# Mutations in a minibinder against a DinB family protein

The target is a DinB family protein from a Gemmatimonadales bacterium.

Target sequence: MHPELDHHARLLRYDAWANAEAVSSLGRGTPSAQALRWMGHIVGSELLWISRLTEEPPRLAVWPELDVEAAAARVDELARAWPSYLSGVGAEDLGDGVAYRNSLGEFWTSTVGDILTHVVIHSAYHRGQIAAAVRSAGGEPAYTDFIHAARRDLIE

Starting binder sequence: MSKRLERTRRLKFYDMGDGTVWVSLSEKIKNLDTGQSVSIMLAEATFDAEGMTLDEIIAKGKELLKEF

Backbone model:
């Protein structure tokens, strides 16, 4: 596997692990509606990006209403979907453009590589919000730092 | 820098699992000198495919999107 492509694949395996830890933290108590809304947005956003990359219909709204069980199922679905997508991607494809409309109806083009990077960063941003909400509700948030996962061999 | 572009269009059909079919028309624009491309979904539609043959499904998708 080309080093650049291998790096993307590793980050998406991290993403899948981290999202699983985050949704587990919501299942250990009574999650706030806000934390569930952000968890739903993570999985809805990732499914939207897959639909854009694969030219398939979106499987979920970008801000869906999910309970913990449904969110966990979508996290599991994505953990299989990203490796499946990447199995058909070559390093030369990372520079290819994908055109789409954003939520405001504006037309944009992004490279495959930037989309893959965005998915990982975007999910981490919202996991920070989820962790804060879990803590504010008196729960124990998931610890999803990348270097923690890497040091403990949790990514693969 | 080249102005040589290859344009390829594709219909893609997806079974929604509830008796409906989703169809999309996409275009890939490739720069033949650099190898870089952009993919664009030009249109999409969903239609009831209950009881249709494969030929009928293809014909319906072509008609709904009016290009191919």
């Amino acid at each position: 596997m080309h080093p650049e492509l291998d790096h993307h694949a590793r980050l998406l395996r991290y993403d899948a692990w981290a999202n699983a830890e985050a949704v587990s933290s919501l299942g250990r108590g009574t999650p706030s509606a806000q934390a569930l809304r952000w968890m739903g947005h993570i999985v809805g956003s990732e499914l939207l990006w897959i639909s854009r990359l694969t030219e398939e219909p979106p499987r979920l709204a970008v801000w869906p209403e999910l309970d913990v069980e449904a969110a966990a199922a979508r996290v599991d679905e994505l953990a299989r979907a990203w490796p499946s997508y990447l199995s058909g991607v070559g390093a030369e494809d990372l520079g290819d453009g994908v055109a789409y409309r954003n939520s405001l109806g504006e037309f944009w083009t992004s490279t495959v590589g930037d989309i893959l990077t965005h998915v990982v960063i975007h999910s981490a941003y919202h996991r920070g919000q989820i962790a804060a909400a879990v803590r504010s509700a008196g729960g124990e948030p998931a610890y999803t730092d990348f270097i923690h996962a890497a040091r403990r061999d949790l990514i693969e | 820098m080249s102005k040589r572009l290859e344009r390829t269009r594709r219909l893609k059909f997806y079974d929604m699992g509830d008796g409906t079919v989703w169809v999309s028309l996409s275009e890939k624009i490739k720069n033949l000198d650099t190898g870089q491309s952009v993919s664009i979904m030009l249109a999409e539609a969903t239609f009831d495919a209950e009881g249709m043959t494969l030929d009928e499904i293809i014909a319906k998708g072509k008609e709904l999107l009016k290009e191919f």

All structures and binding outcomes described here are computational predictions, not measurements.

(1) The starting binder, the first template, receives three mutations: serine 26 to aspartate, glutamine 36 to phenylalanine and valine 38 to proline. Ser26 hydrogen-bonds to target Glu55, Gln36 grazes target Gly95 and Asp96, and Val38 rests on target Gly97. Following these mutations, the binder is predicted to bind far less tightly, and the template is kept. No reliable pose emerges. Aspartate may repel Glu55 and proline may distort the binder's third strand, but their effects cannot be separated.

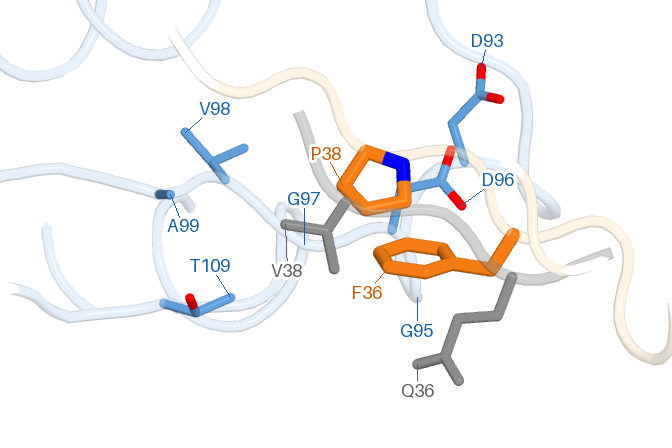
Valine 38 to proline and glutamine 36 to phenylalanine, overlaid on the template's pose near target Gly95, Asp96 and Gly97, with old side chains gray, new ones orange and target residues blue. Dashes in these pictures mark polar contacts in a single prediction; the text follows the consensus of the predictions, so the two can differ.

(2) Binder serine 37 is mutated to asparagine. Ser37 hydrogen-bonds to target Asp96 through both side chain and backbone, and pairs with the backbone of target Gly97. The mutant is predicted to be about as effective a binder as the template, which stays. Asn37 keeps the backbone bonds and trades the side-chain bond for packing, suggesting that this bond is dispensable.

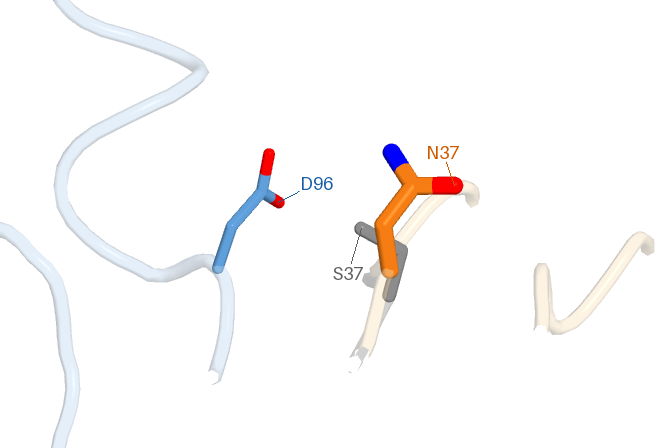
Serine 37 to asparagine, beside target Asp96.

(3) Binder isoleucine 40, which lies against target Ala99 and Phe107, is mutated to threonine. The predicted effect on binding is favorable, and the mutant becomes the template. Thr40 touches only Ala99, so the contacts do not explain the gain. Threonine may preserve the strand-favoring branched shape while tolerating solvent better.

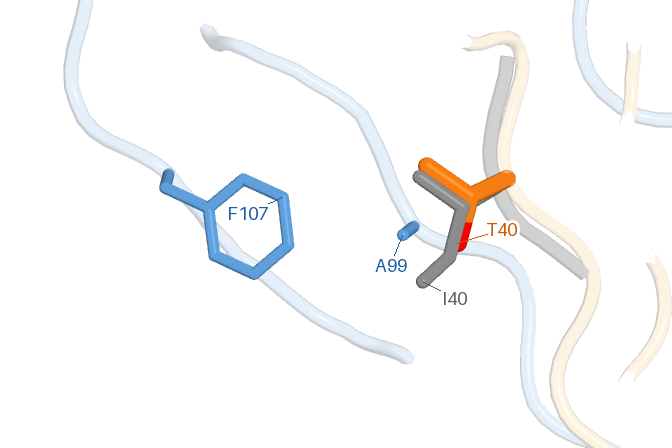
Isoleucine 40 to threonine, with target Ala99 and Phe107.

(4) Binder serine 39, whose backbone pairs with target Gly97 and Ala99, is mutated to threonine. Modelled against the target, the mutant shows essentially no change in affinity and is not adopted. Thr39 adds contact with target Glu55, and binder Tyr14 reaches target Arg59. The backbone bonds persist and probably matter more than these additions.

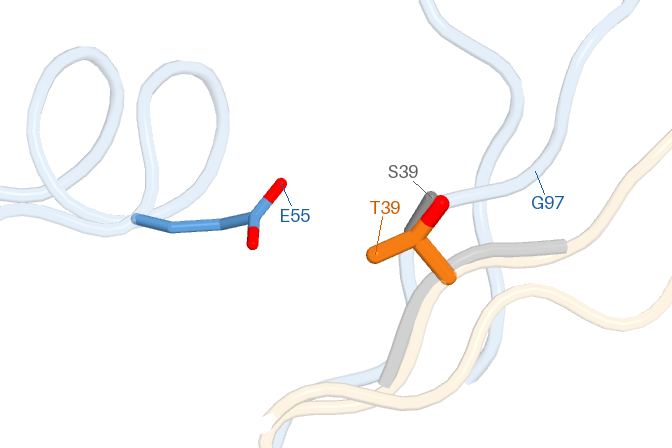
Serine 39 to threonine, with target Glu55 and Gly97.

(5) Binder glutamine 36, which in this template sits against target Gly95, is mutated to arginine. The prediction is no appreciable difference, and the template stands. Arg36 keeps that contact and hydrogen-bonds to the backbone of target Glu92. The cost of ordering a long, flexible side chain may offset the new bond.

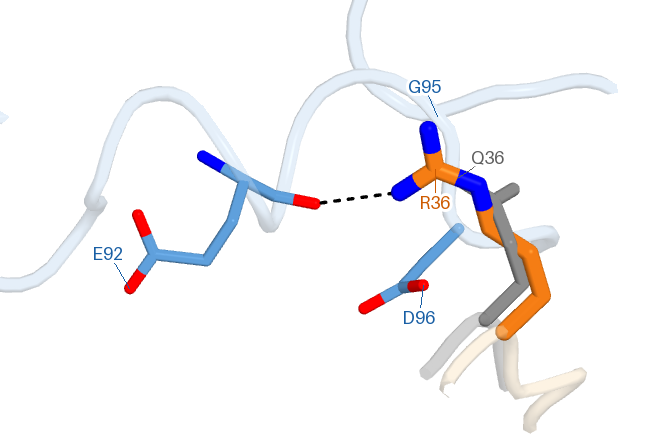
Glutamine 36 to arginine, near target Glu92, Gly95 and Asp96.

(6) Binder tyrosine 14, a first-strand residue covering target Glu56 and Pro57, is mutated to arginine. Following this mutation, the binder is expected to bind less tightly, and the change is dropped. Arg14 forms a salt bridge with Glu56 and still touches Pro57. An ion pair here may be a poor substitute for nonpolar surface against the proline ring.

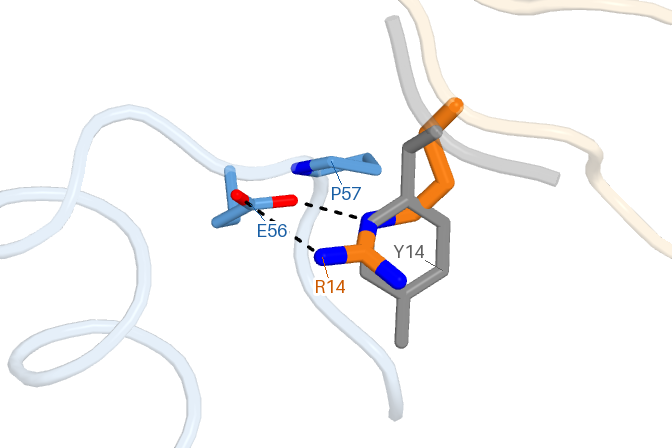
Tyrosine 14 to arginine, with target Glu56 and Pro57.

(7) Binder tryptophan 22, which spans target Glu55, Glu56 and Pro57 from the second strand, is mutated to tyrosine. The mutant is a weaker predicted binder than the template, so Trp22 stays. Tyr22 no longer reaches Glu55, although binder Ser24 and Ser26 gain contacts with it. The larger indole ring probably covers this target loop better.

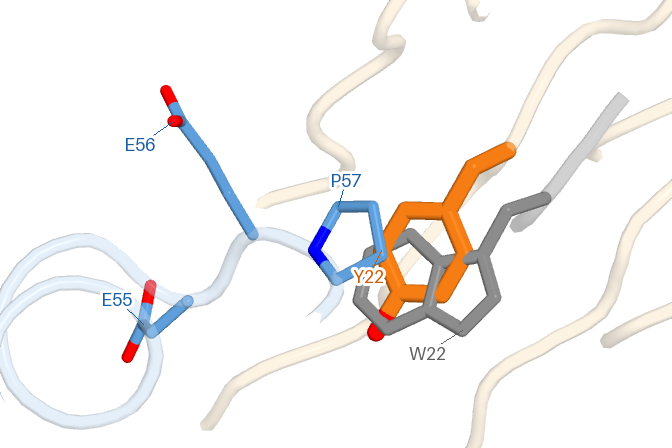
Tryptophan 22 to tyrosine, against target Glu55, Glu56 and Pro57.

(8) Two binder mutations are combined: tyrosine 14 to tryptophan and serine 37 to tyrosine. Tyr14 contacts target Glu56 and Pro57, while Ser37 bonds to target Asp96 and Gly97. The computed effect on binding is unfavorable, and neither is kept. Trp14 retains the old contacts, Tyr37 replaces the side-chain bond to Asp96 with packing, and binder Arg10 loses its salt bridge to target Glu55. That loss may contribute, but this mutant alone cannot assign it to either mutation.

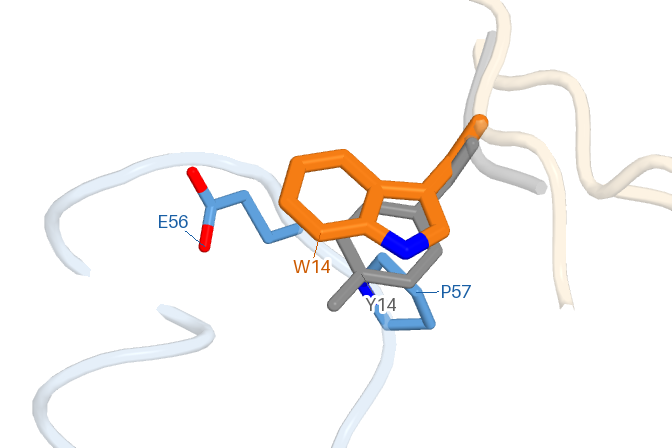
Tyrosine 14 to tryptophan, with target Glu56 and Pro57.

(9) Binder tyrosine 14, lying over target Glu56 and Pro57, is mutated to tryptophan alone. Predicted affinity for the target is about unchanged, and the template remains. Trp14 touches the same two residues. The loss in mutant 8 therefore probably arises from bulky Tyr37, alone or in combination with Trp14.

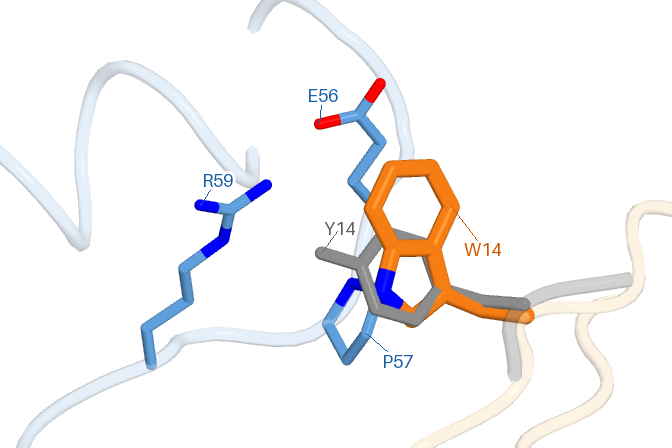
Tyrosine 14 to tryptophan, near target Glu56, Pro57 and Arg59.

(10) Binder valine 38, seated on target Gly97, is mutated to histidine. Predicted binding is far worse, and Val38 is retained. The mutant cannot be placed on the target with confidence. Glycine lets a partner approach the target backbone closely, and a polar ring plausibly fits that space poorly.

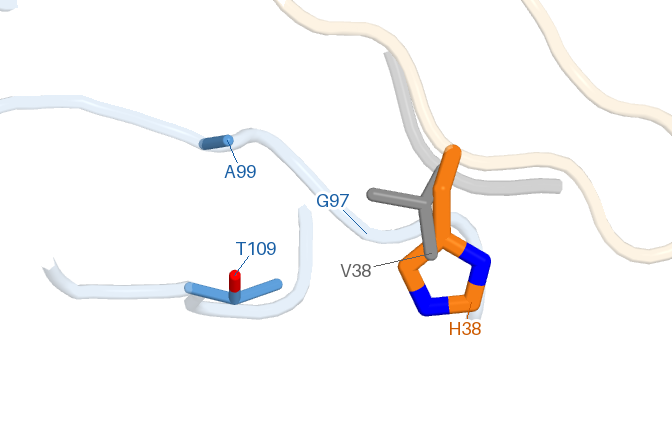
Valine 38 to histidine, with target Gly97, Ala99 and Thr109.

(11) Binder tyrosine 14 is mutated to phenylalanine and serine 37 to lysine. The former touches target Glu56 and Pro57, and the latter bonds to target Asp96 and Gly97. With both mutations, the binder is expected to bind about as tightly as the template, which is kept. Phe14 preserves the packing, suggesting that the hydroxyl is unnecessary. Lys37 keeps the backbone bonds and adds a salt bridge to Asp96, without evident net benefit.

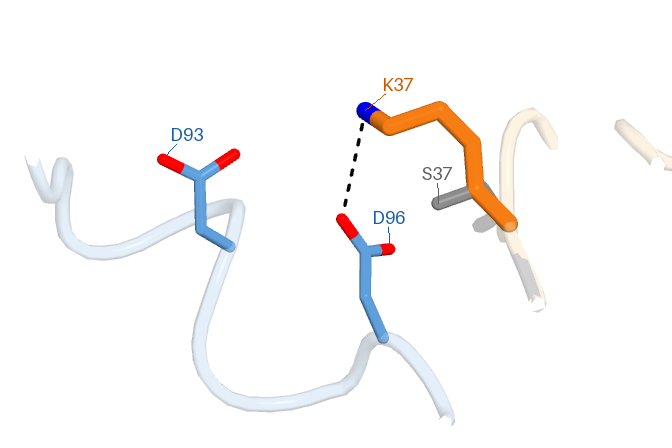
Serine 37 to lysine, near target Asp93 and Asp96.

(12) The binder receives serine 24 to leucine, glutamine 36 to arginine and serine 39 to threonine. Ser24 only brushes target Glu55, Gln36 contacts target Gly95, and Ser39 pairs with target Gly97 and Ala99. The mutant is a stronger predicted binder than the template and replaces it. Leu24 packs against Glu55, Arg36 bonds to the backbone of target Glu92, and Thr39 maintains the pairing. Binder Lys12 and Thr40 also gain packing against target Glu55 and Phe107, respectively. Because the other two mutations are individually neutral, leucine covering the glutamate's nonpolar stem is a plausible cause, but it is not tested alone and the three may cooperate.

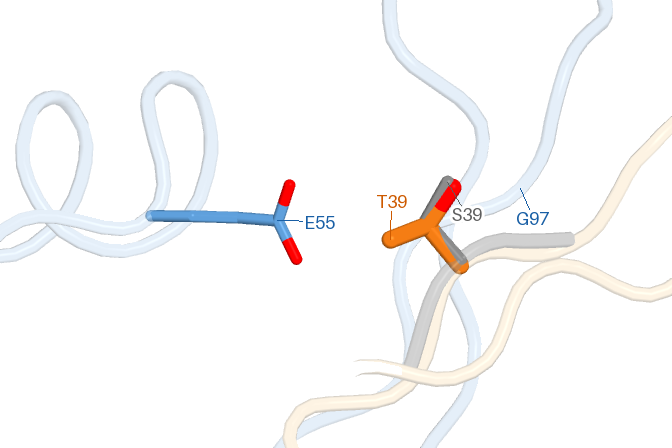
Serine 39 to threonine, beside target Glu55 and Gly97.

(13) Binder tyrosine 14 is mutated to valine and methionine 41 to leucine. Tyr14 covers target Glu56 and Pro57, whereas Met41 scarcely reaches target Ser51, Arg52 and Ala99. The predicted effect on binding is favorable, and both enter the template. Leu41 packs against target Arg52 and Val98 and forms a backbone hydrogen bond with Ala99. Val14 keeps only the Pro57 contact, binder Lys12 gains a salt bridge to Glu56, and binder Val38 loses a contact with target Thr109. Longer strand pairing could explain the gain, although neither mutation is isolated.

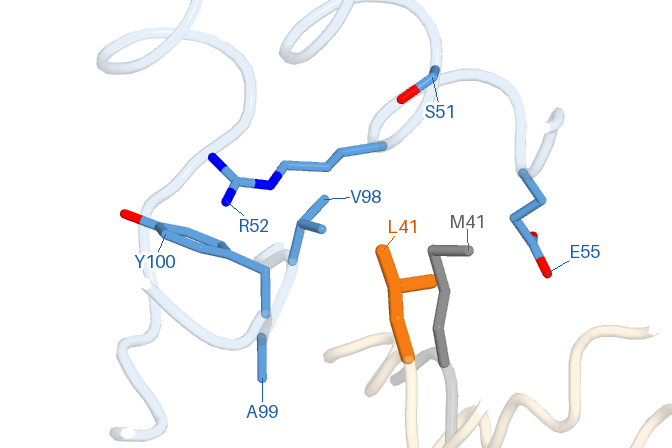
Methionine 41 to leucine, among target Ser51, Arg52, Val98 and Ala99.

(14) The binder's terminal phenylalanine 68, in marginal contact with target Arg101, is mutated to tyrosine. Modelled affinity shows no real change, and the template stays. Tyr68 is equally peripheral, which probably leaves its hydroxyl little to contribute.

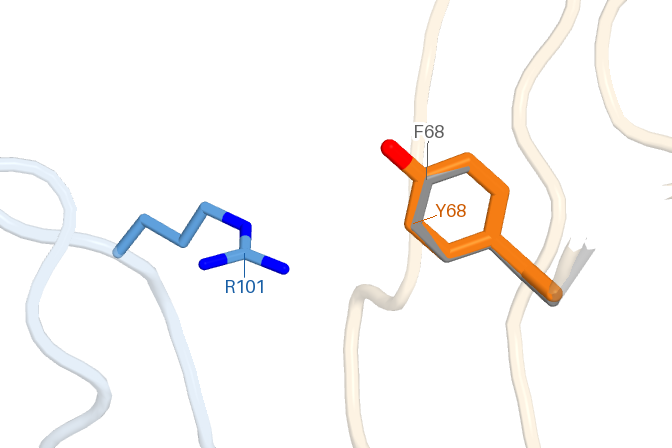
Phenylalanine 68 to tyrosine, near target Arg101.

(15) Binder arginine 36, which bonds to the backbone of target Glu92 and rests on target Gly95, is mutated to proline. The prediction is worse binding, so Arg36 remains. Pro36 loses the bond and merely grazes target Gly95 and Asp96. Since glutamine also lacks that bond yet matches arginine in mutant 5, reduced packing or proline's constrained backbone is the likelier cause.

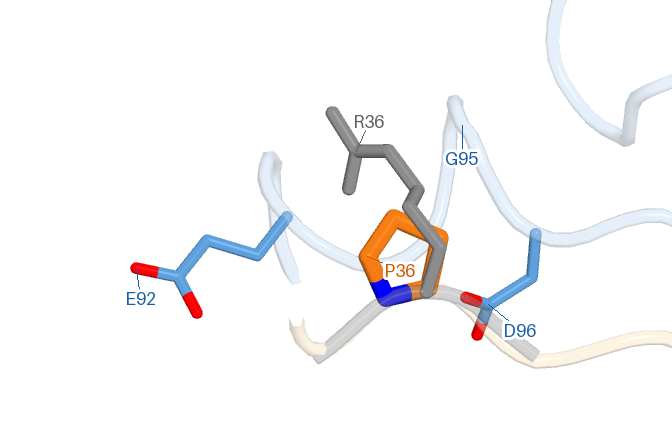
Arginine 36 to proline, with target Glu92, Gly95 and Asp96.

(16) The binder receives lysine 12 to glutamate, methionine 16 to isoleucine and leucine 41 to phenylalanine. Lys12 bonds to the backbone of target Glu55 and pairs with the charge of target Glu56. Met16 touches target Pro57, and Leu41 engages target Arg52, Val98 and Ala99. Following these mutations, the binder is predicted to bind far less tightly, and all are discarded. No dependable complex is obtained. Glu12 may repel the acidic loop and Phe41 may crowd its site, but individual contributions are unresolved.

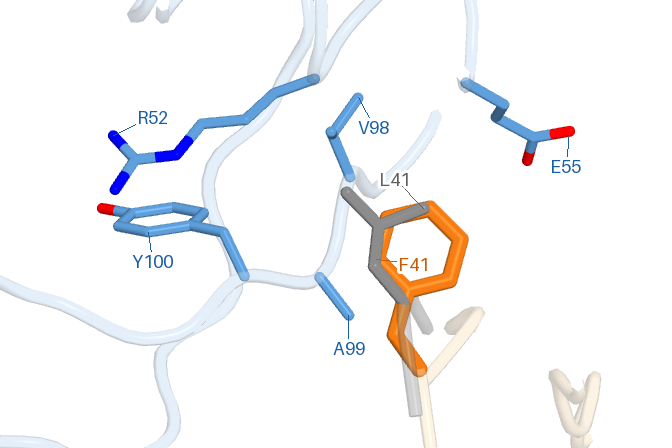
Leucine 41 to phenylalanine, near target Arg52, Val98 and Ala99.

(17) Binder leucine 41 is mutated to methionine and binder methionine 52 to lysine. Leu41 contacts target Arg52, Val98 and Ala99, while Met52 lies in a loop without persistent target contact. The mutant is a weaker predicted binder than the template and is set aside. Met41 touches Arg52 but loses the Val98 packing and the Ala99 backbone bond. Binder Lys52 still makes no lasting contact, so position 41 is the likelier source, though an indirect effect of lysine is not excluded.

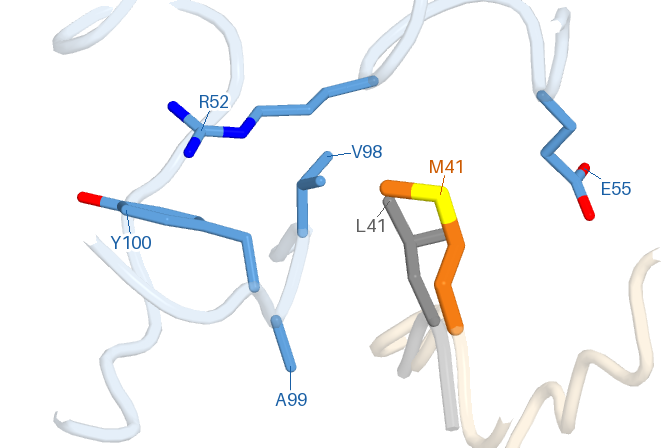
Leucine 41 to methionine, near target Arg52, Val98 and Ala99.

(18) Binder valine 38, against target Gly97, is mutated to asparagine. Modelled against the target, the mutant shows a large loss in affinity and is not adopted. Asn38 still touches Gly97, but binder Leu41 loses contact with target Val98, a small change for so large a drop. Asparagine is polar and forms strands poorly, so it may loosen the pairing.

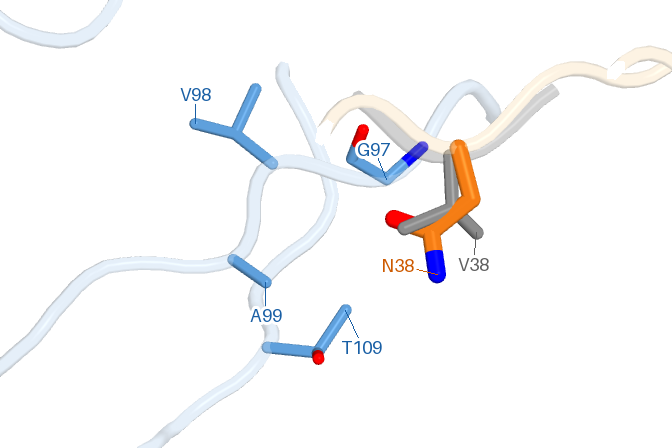
Valine 38 to asparagine, with target Gly97, Val98, Ala99 and Thr109.

The best design is mutant 13, which has a confidently modelled interface and is predicted to bind far better than the starting binder. It carries tyrosine 14 to valine, serine 24 to leucine, glutamine 36 to arginine, serine 39 to threonine, isoleucine 40 to threonine and methionine 41 to leucine.

Final binder sequence: MSKRLERTRRLKFVDMGDGTVWVLLSEKIKNLDTGRSVTTLLAEATFDAEGMTLDEIIAKGKELLKEF

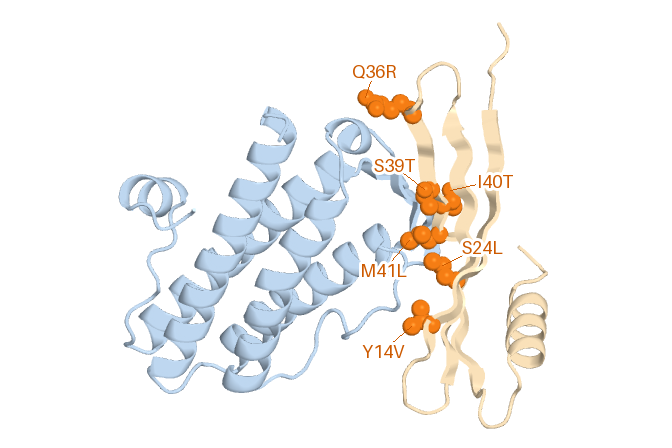
The final complex, with the target pale blue, the binder pale orange and side chains that differ from the start as orange spheres.

The predictions favor a binder whose third strand pairs, through the backbones of positions 37, 39 and 41, with target Asp96 to Ala99. Along that binder strand they favor compact, nonpolar valine at 38, threonine over isoleucine at 40, and leucine at 41 against target Arg52 and Val98. Position 36 accepts glutamine or arginine, 37 accepts serine, asparagine or lysine, and 39 accepts serine or threonine.

At the target loop from Glu55 to Pro57, the favored binder offers positive charge from Arg10 and Lys12, a hydrogen bond from Ser26, a broad ring at Trp22, and hydrophobic surface at 14, 16 and 24. The predictions disfavor histidine or asparagine at binder position 38, proline in the pairing strand, arginine at 14 and tyrosine at 22. Acidic residues facing the loop and aromatic rings at 37 or 41 are also suspect, although that evidence comes only from combined mutations.